Mutating a nanobody against a PemK/MazF family toxin

The target is a type II toxin-antitoxin system PemK/MazF family toxin from Candidatus Pacearchaeota archaeon.

Target sequence: MKKEYHKGEVIISHFPFSNLKSSIKRPAVVIANLKGEDLILCQITSKSHISDPYQINLGINDFSEGGLKRESFIKPSIIFTIRKSLILYYAGKVSEKKIKEVEEKICEIICG

Starting nanobody, numbered sequentially like the target: QVQLVQSGGGLVQAGGSLRLSCAASVRISSLPDIGWYRQAPGKQRELVADIDNDGITDYADSGKGRFTISRDNAKNTVYLQMNRLKPEDTAVYYCHAIVPGSPAKFAWGQGTQVTVSS

The two are predicted to dock like this:
Amino acid sequence: MKKEYHKGEVIISHFPFSNLKSSIKRPAVVIANLKGEDLILCQITSKSHISDPYQINLGINDFSEGGLKRESFIKPSIIFTIRKSLILYYAGKVSEKKIKEVEEKICEIICG
Amino acid sequence: QVQLVQSGGGLVQAGGSLRLSCAASVRISSLPDIGWYRQAPGKQRELVADIDNDGITDYADSGKGRFTISRDNAKNTVYLQMNRLKPEDTAVYYCHAIVPGSPAKFAWGQGTQVTVSS
């Protein structure tokens, strides 16, 4: 298990803010590694059915290392903080281009 | 090294059922995910179903409602029950697992042919 996580890394973790014994698992991309035990994450989903103007496609070629099982979507509008202890495994890392795209979309949402 | 040994499969008439099995060389409770992919002739390998170490399942649309993944920790085996089979389900089916690592990696079984005749 990794001790430190960096922006652009993709992890699988338990769903935050629900029952901590929850068996629900979700992928997410690290937006910030807060010092200590917490990370700021942006949700990833395999579902892209609603016209979400902020979602970002995450395909096989968008990973510089590792990957996910299915074509997926990053949802910059869904941001949360978790403890590192909720992380189940490290799945990979998105390209520098992809993480900049995510950051820009988050800024668009917050500043817009 | 995680090894996945598959069994089951074969020829079945449309509407029939098959159960695929996959035995792991490590405790399946230690694997974050284990499940099945399939590859039809001329197509890319696609997810069919998986089950995580908490028992949560995920199914591809193509088999949803017809396929059921389950596991037996005592036998160290995962199963794919396929009901109401259609000719389009004809493919080589591969067991796969997520192996812990940095990053995590995939392990694959040897493949099992499933053929569904009209």

Nothing here is measured in a lab: every structure and every outcome is a computed prediction.

1. A104E puts an acid in the binder's CDR3, where Ala104 rests against target Tyr89 and shares a backbone hydrogen bond with target Tyr90. The binder bearing it is predicted to underperform the parent, meaning the best design so far, here the starting nanobody. No reliable complex emerges. A charge may be poorly suited to this aromatic patch.

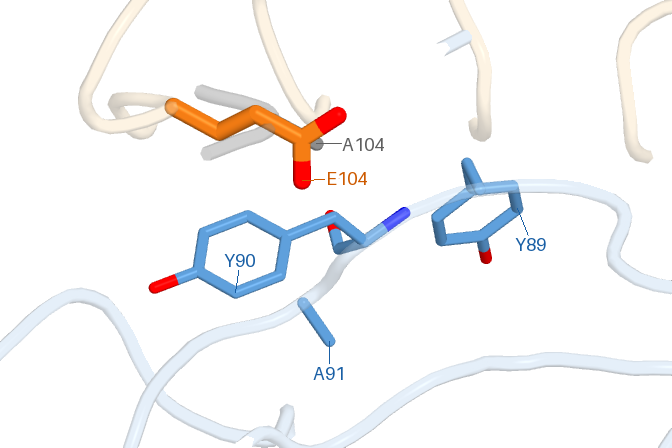
A104E beside target Tyr89, Tyr90 and Ala91, with the old side chain gray, the new one orange and target residues blue. These views use one predicted model apiece and draw its polar contacts as dashes; some don't hold up in repeat predictions, and the text doesn't count them.

2. D52W and N53W change CDR2, where Asp52 lies against target Lys25 and Asn53 hydrogen-bonds to it. If you make both mutations, predicted binding goes down, so the parent stays. The binder's placement becomes uncertain, perhaps because bulky rings are poor substitutes for small polar groups around a lysine.

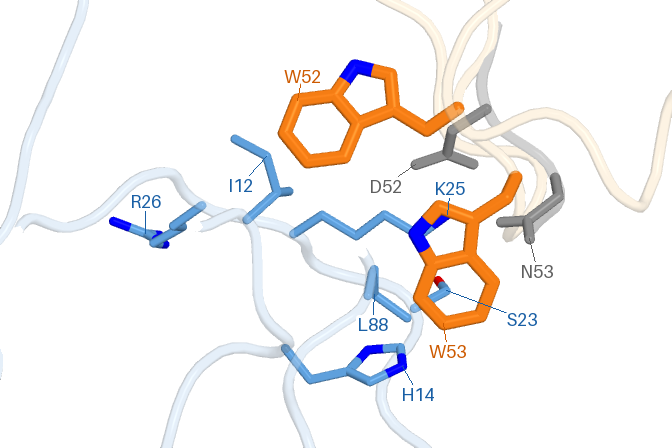
D52W and N53W laid onto the parent's pose, near target His14, Lys25 and Leu88.

3. S102G and P103V alter CDR3. Binder Ser102 only grazes target Lys2, Glu65 and Tyr90, while binder Pro103 nestles against target Glu65, Gly66 and Tyr90. In the prediction, the variant looks like a worse binder than the parent and is dropped. Its contacts cannot be assigned. Adding glycine and removing proline could each loosen the loop.

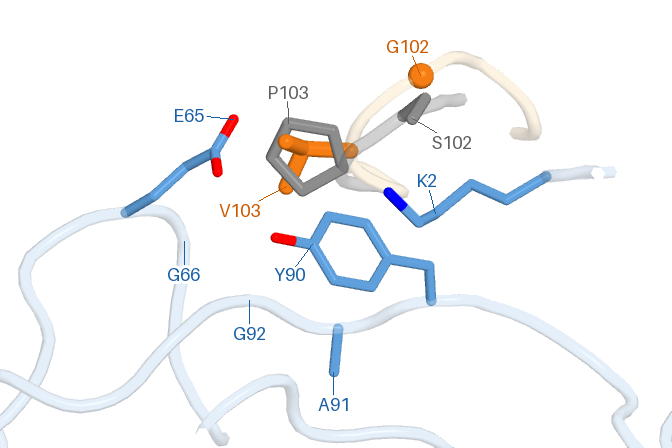
S102G and P103V with target Lys2, Glu65, Gly66 and Tyr90.

4. A104G removes the methyl group from binder Ala104, the residue that meets target Tyr89 and Tyr90. As modelled, this renders the binder less sticky than the parent, and alanine stays. No clear binding arrangement remains. Glycine offers less packing surface, and its flexibility may make the backbone hydrogen bond harder to hold.

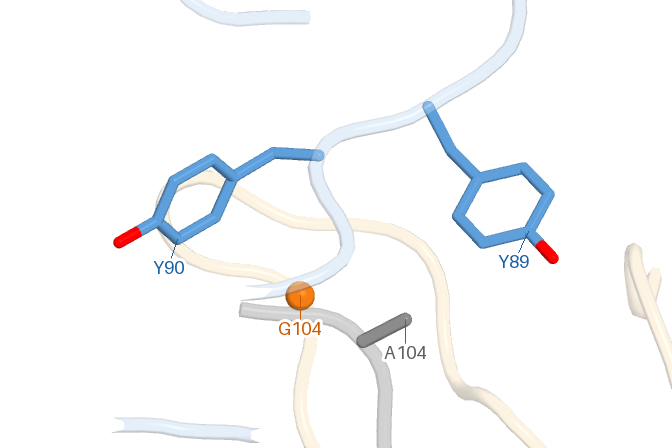
A104G next to target Tyr89 and Tyr90.

5. D33Q neutralizes a CDR1 aspartate that forms a salt bridge with target Lys69, and I98D replaces a CDR3 isoleucine lying against target Lys69 and Tyr89. With these mutations, the complex is expected to form less readily than the parent's, so neither is kept. The docking is unresolved. Either the lost charge pair or an acid in place of nonpolar packing could be responsible.

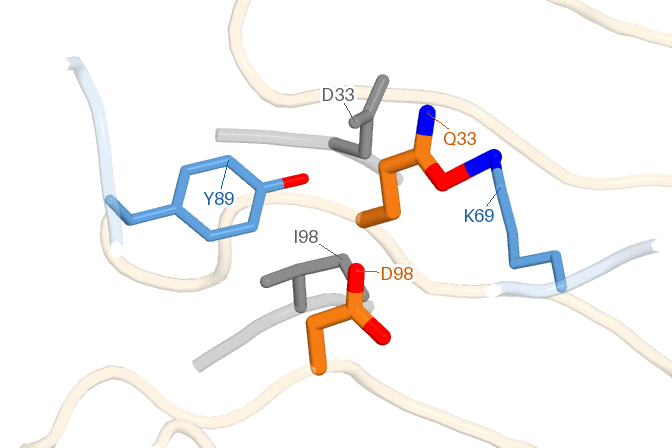
D33Q and I98D with target Lys69 and Tyr89.

6. S102P swaps the binder serine that brushes target Lys2, Glu65 and Tyr90 for proline. Against the parent, the computed verdict is worse, and serine remains. The variant has no dependable placement. Since serine contributes little contact, the cost may lie in proline's restriction of the loop's shape.

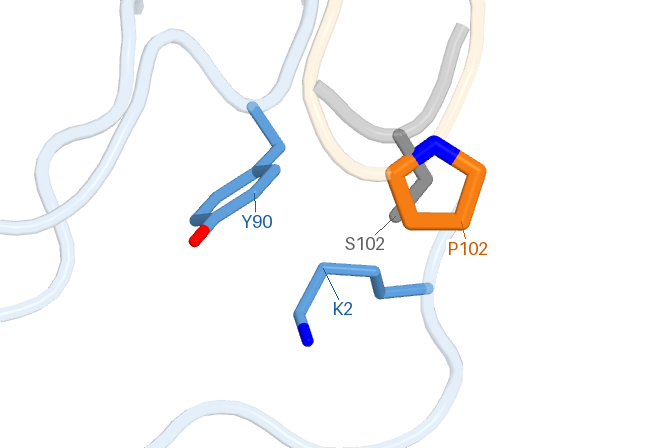
S102P near target Lys2 and Tyr90.

7. D54G removes a CDR2 side chain that leans on target Lys25 and forms a salt bridge with it. The binder bearing D54G is predicted to outperform the parent and takes its place. Gly54 makes no consistent contact with the target, so the contacts do not explain the gain. Glycine might let the CDR2 turn adopt a more comfortable shape.

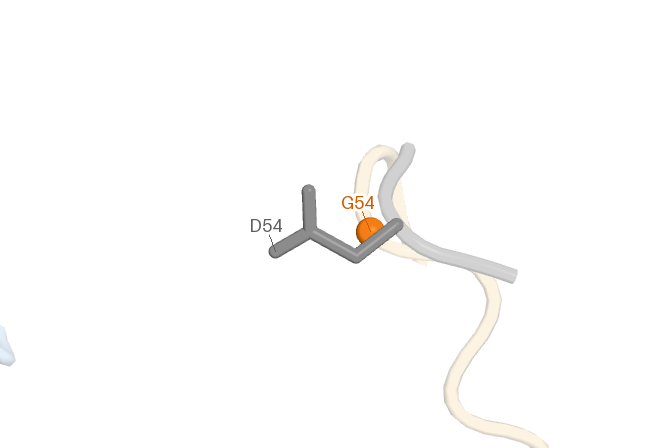
D54G, with the old binder laid onto the new pose and no target residue close enough to draw.

8. A104Y introduces a large ring where binder Ala104 touches target Tyr89 and pairs with the backbone of target Tyr90. If you make this mutation, predicted binding falls below the parent's, and it is set aside. Tyr104 retains those contacts, reaches target Ala91 and hydrogen-bonds to the backbone of target Gly67. The loss is unexplained: extra contacts do not guarantee a better design.

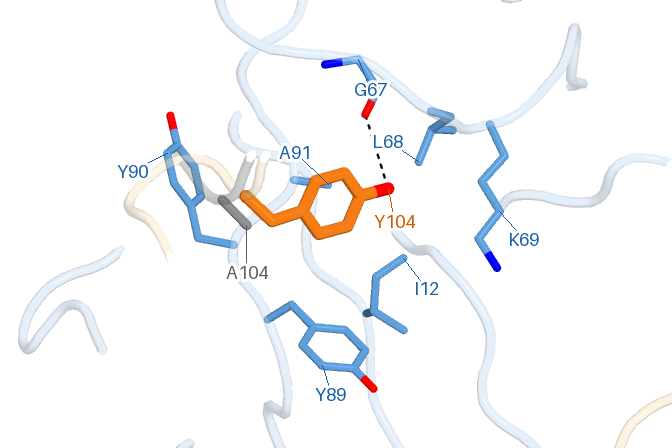
A104Y among target Gly67, Tyr89, Tyr90 and Ala91.

9. F106W enlarges the CDR3 aromatic that sits against target Lys69. The modelled variant looks like neither a better nor a worse binder than the parent, which is retained. Trp106 lies against the same lysine, suggesting that either ring serves and the extra bulk adds little.

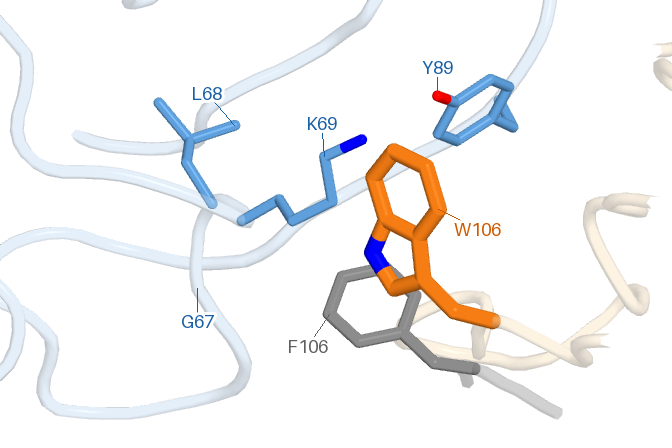
F106W with target Gly67, Leu68, Lys69 and Tyr89.

10. P32G and D50G put glycines in CDR1 and CDR2. In this parent, Pro32 contacts target Leu88 and Tyr89, and Asp50 forms a salt bridge with target Lys25. The pair renders the binder far less sticky in the prediction and is discarded. No trustworthy complex results. Lost packing, lost charge pairing and added flexibility are all plausible causes.

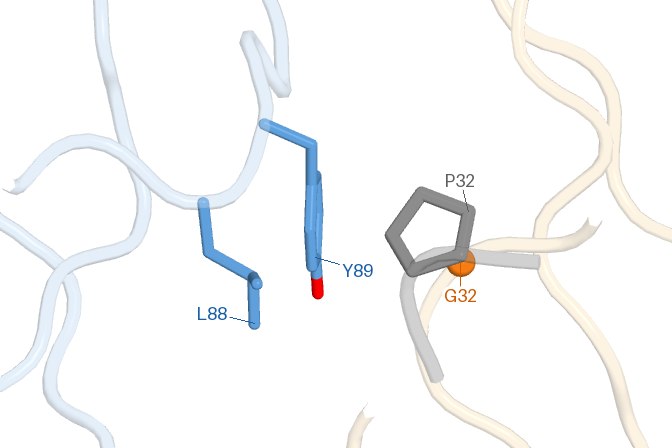
P32G laid onto the parent's pose, beside target Leu88 and Tyr89.

11. P103V, now without a mutation at 102, replaces the binder proline that fits against target Glu65, Gly66 and Tyr90. The complex is expected to form far less readily than the parent's, so proline stays. The binder cannot be placed with confidence. Valine is similar in size, which suggests that proline's ring shape or backbone constraint is what matters.

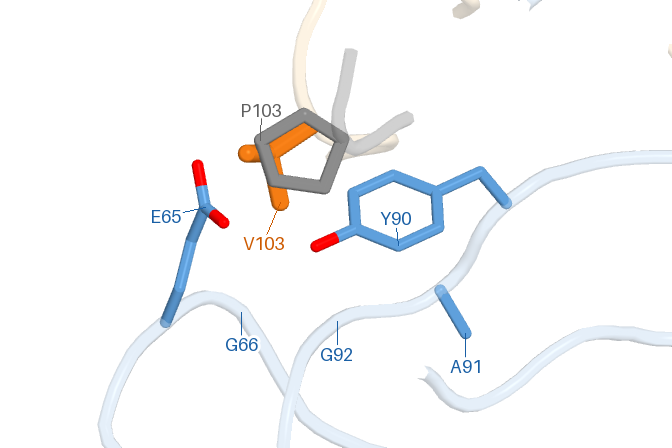
P103V facing target Glu65, Gly66 and Tyr90.

12. P103I puts isoleucine in place of the same proline, against target Glu65, Gly66 and Tyr90. Compared with the parent, the computed result is far worse, and the mutation is dropped. The bound arrangement is again unclear. More nonpolar surface apparently cannot make up for proline's geometry.

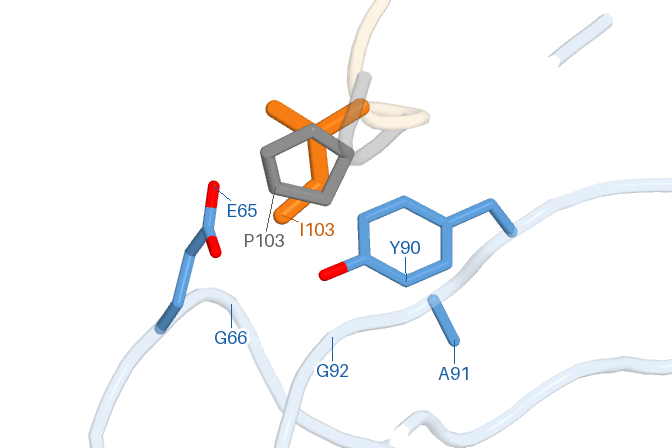
P103I facing target Glu65, Gly66 and Tyr90.

13. P32Y and A104Y place tyrosines where binder Pro32 meets target Leu88 and Tyr89, and where binder Ala104 meets target Tyr89 and Tyr90. The binder bearing both is predicted to outperform the parent, and they are carried forward with D54G. Tyr32 rests on target Tyr89, while Tyr104 makes the contacts seen in design 8. The binder shifts: its Asp52 takes over from Asp50 in the salt bridge with target Lys25, and its Asp52 and Ile56 let go of target His14. Because A104Y alone hurts this same parent, Tyr32 may permit a position that suits Tyr104, though P32Y alone is untested.

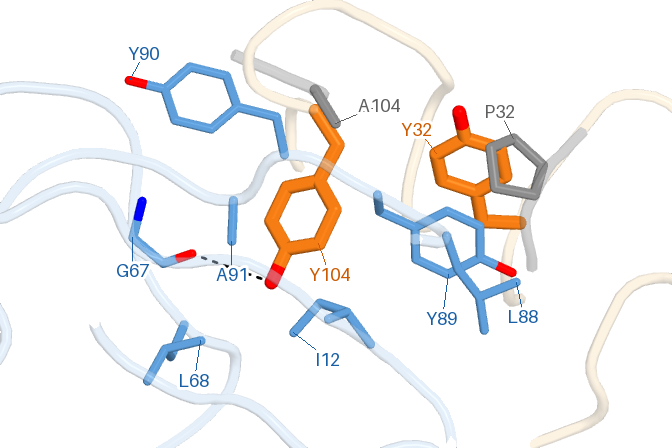
P32Y and A104Y with target Gly67, Leu88, Tyr89, Tyr90 and Ala91.

14. D33Y replaces the CDR1 aspartate that is salt-bridged to target Lys69. If you make this mutation, predicted binding goes up sharply, and the design becomes the parent. Tyr33 presses against target Lys69 and Tyr89. Binder Asp50 also gains packing with that lysine, and binder Asn53 gains a hydrogen bond to target Lys25. The ring probably covers nonpolar surface that aspartate cannot, while other binder acids still satisfy the charge of target Lys69.

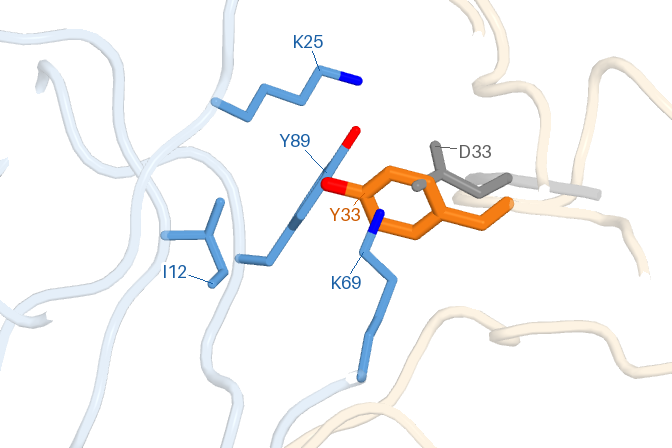
D33Y among target Ile12, Lys25, Lys69 and Tyr89.

15. D50G removes the side chain of binder Asp50, which now lies along target Lys69 and forms a salt bridge with it. The modelled variant looks like a far worse binder than the parent, so aspartate is kept. No credible docking remains. With position 33 now neutral, this acid may be an especially important partner for the lysine, although glycine could also destabilize the binder locally.

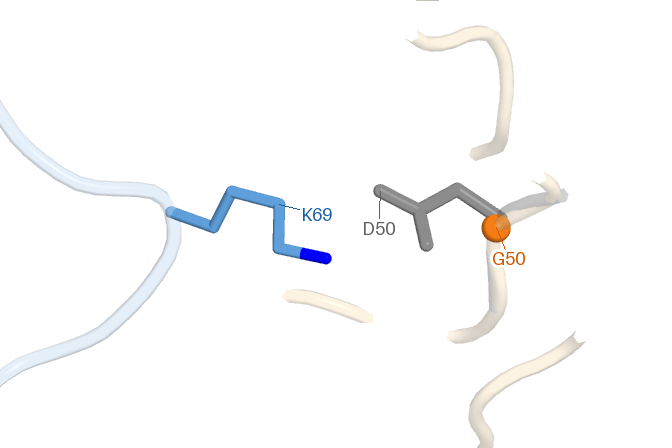
D50G laid onto the parent's pose, beside target Lys69.

16. I56H and D58Y change CDR2, where Ile56 skims target Ser23 and Asp58 forms salt bridges with target Lys69 and Arg70. As modelled, they render the binder less sticky than the parent, and neither is kept. His56 settles against target Ser23, and Tyr58 hydrogen-bonds to target Arg70. Binder Asn53 and Phe106 gain contacts, but binder Tyr37 and Asp50 lose packing with target Lys69, and binder Tyr59 loses its backbone hydrogen bond to target Arg70. Losing the acid beside this basic pair may outweigh the gains, but neither mutation is tested separately.

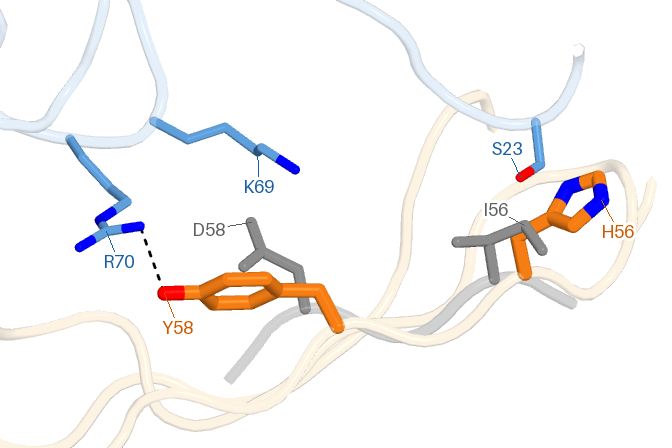
I56H and D58Y with target Ser23, Lys69 and Arg70.

17. Y32L and F106Q replace binder aromatics: Tyr32 lies against target Tyr89, and Phe106 now only brushes target Gly67, Leu68 and Lys69. With both mutations, the complex is expected to form far less readily, so the parent stands. The new contacts are uncertain. Leucine may fit target Tyr89 poorly, or binder Phe106 may support CDR3 despite its light contact.

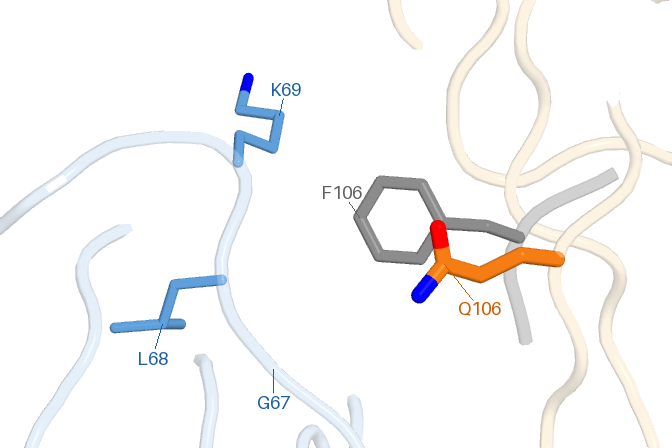
F106Q laid onto the parent's pose, near target Gly67, Leu68 and Lys69.

18. Y104L replaces the binder tyrosine that contacts target Tyr89 and Ala91 and hydrogen-bonds to the backbones of target Gly67 and Tyr90. Against the parent, the computed outcome is far worse, and tyrosine stays. The variant has no well-defined position on the target. Leucine lacks the flat ring and hydroxyl on which the shifted interface may now depend.

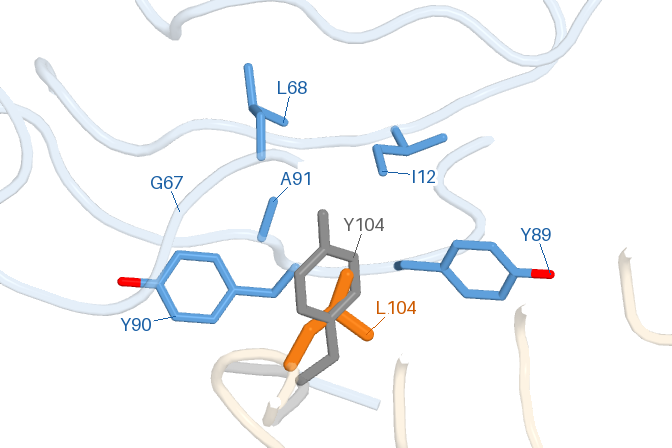
Y104L among target Gly67, Tyr89, Tyr90 and Ala91.

The best design overall is design 14, carrying P32Y, D33Y, D54G and A104Y. It is predicted to bind far better than the starting nanobody, and its interface is modelled with confidence.

Final sequence: QVQLVQSGGGLVQAGGSLRLSCAASVRISSLYYIGWYRQAPGKQRELVADIDNGGITDYADSGKGRFTISRDNAKNTVYLQMNRLKPEDTAVYYCHAIVPGSPYKFAWGQGTQVTVSS

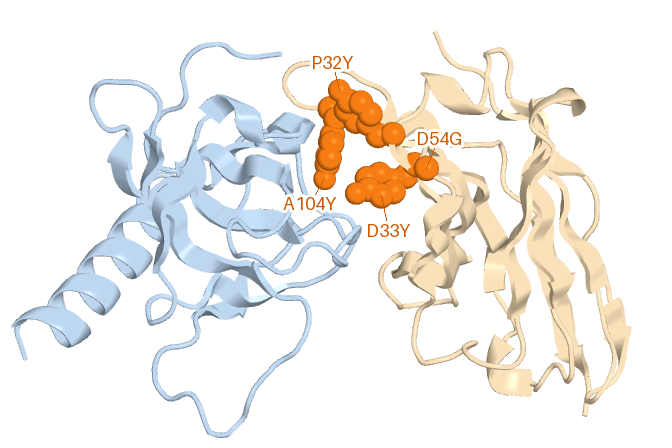
The whole final complex, with the target pale blue, the binder pale orange and side chains that differ from the start as orange spheres.

The predictions favor aromatic packing around the target strand that holds Tyr89. Binder Tyr32, Tyr33 and Tyr104 all meet that residue, with the clearest gain at 33, while tyrosine at 104 is favored only in designs that also carry Tyr32. Beside the backbone hydrogen bond between binder 104 and target Tyr90, the predictions prefer proline at binder position 103 and serine at 102. Binder position 106 tolerates phenylalanine or tryptophan.

They also favor acidic and polar partners for the target's basic loop residues. Binder Asp50 and Asp58 pair with target Lys69, which binder Tyr33, Tyr37 and Ile98 surround. Binder Asp58, Leu47 and the Tyr59 backbone engage target Arg70, and binder Asp52 and Asn53 hold target Lys25. Not every salt bridge is worth keeping, since tyrosine at binder position 33 and glycine at 54 are both preferred to aspartate.

In the binder, the predictions argue against valine or isoleucine at 103, proline at 102, glycine at 50, and glutamate, glycine or leucine at 104. Judged only from paired mutations, they also discourage tryptophans at 52 and 53, an acid at 98, the loss of the acid at 58, and removing the rings at 32 and 106 together.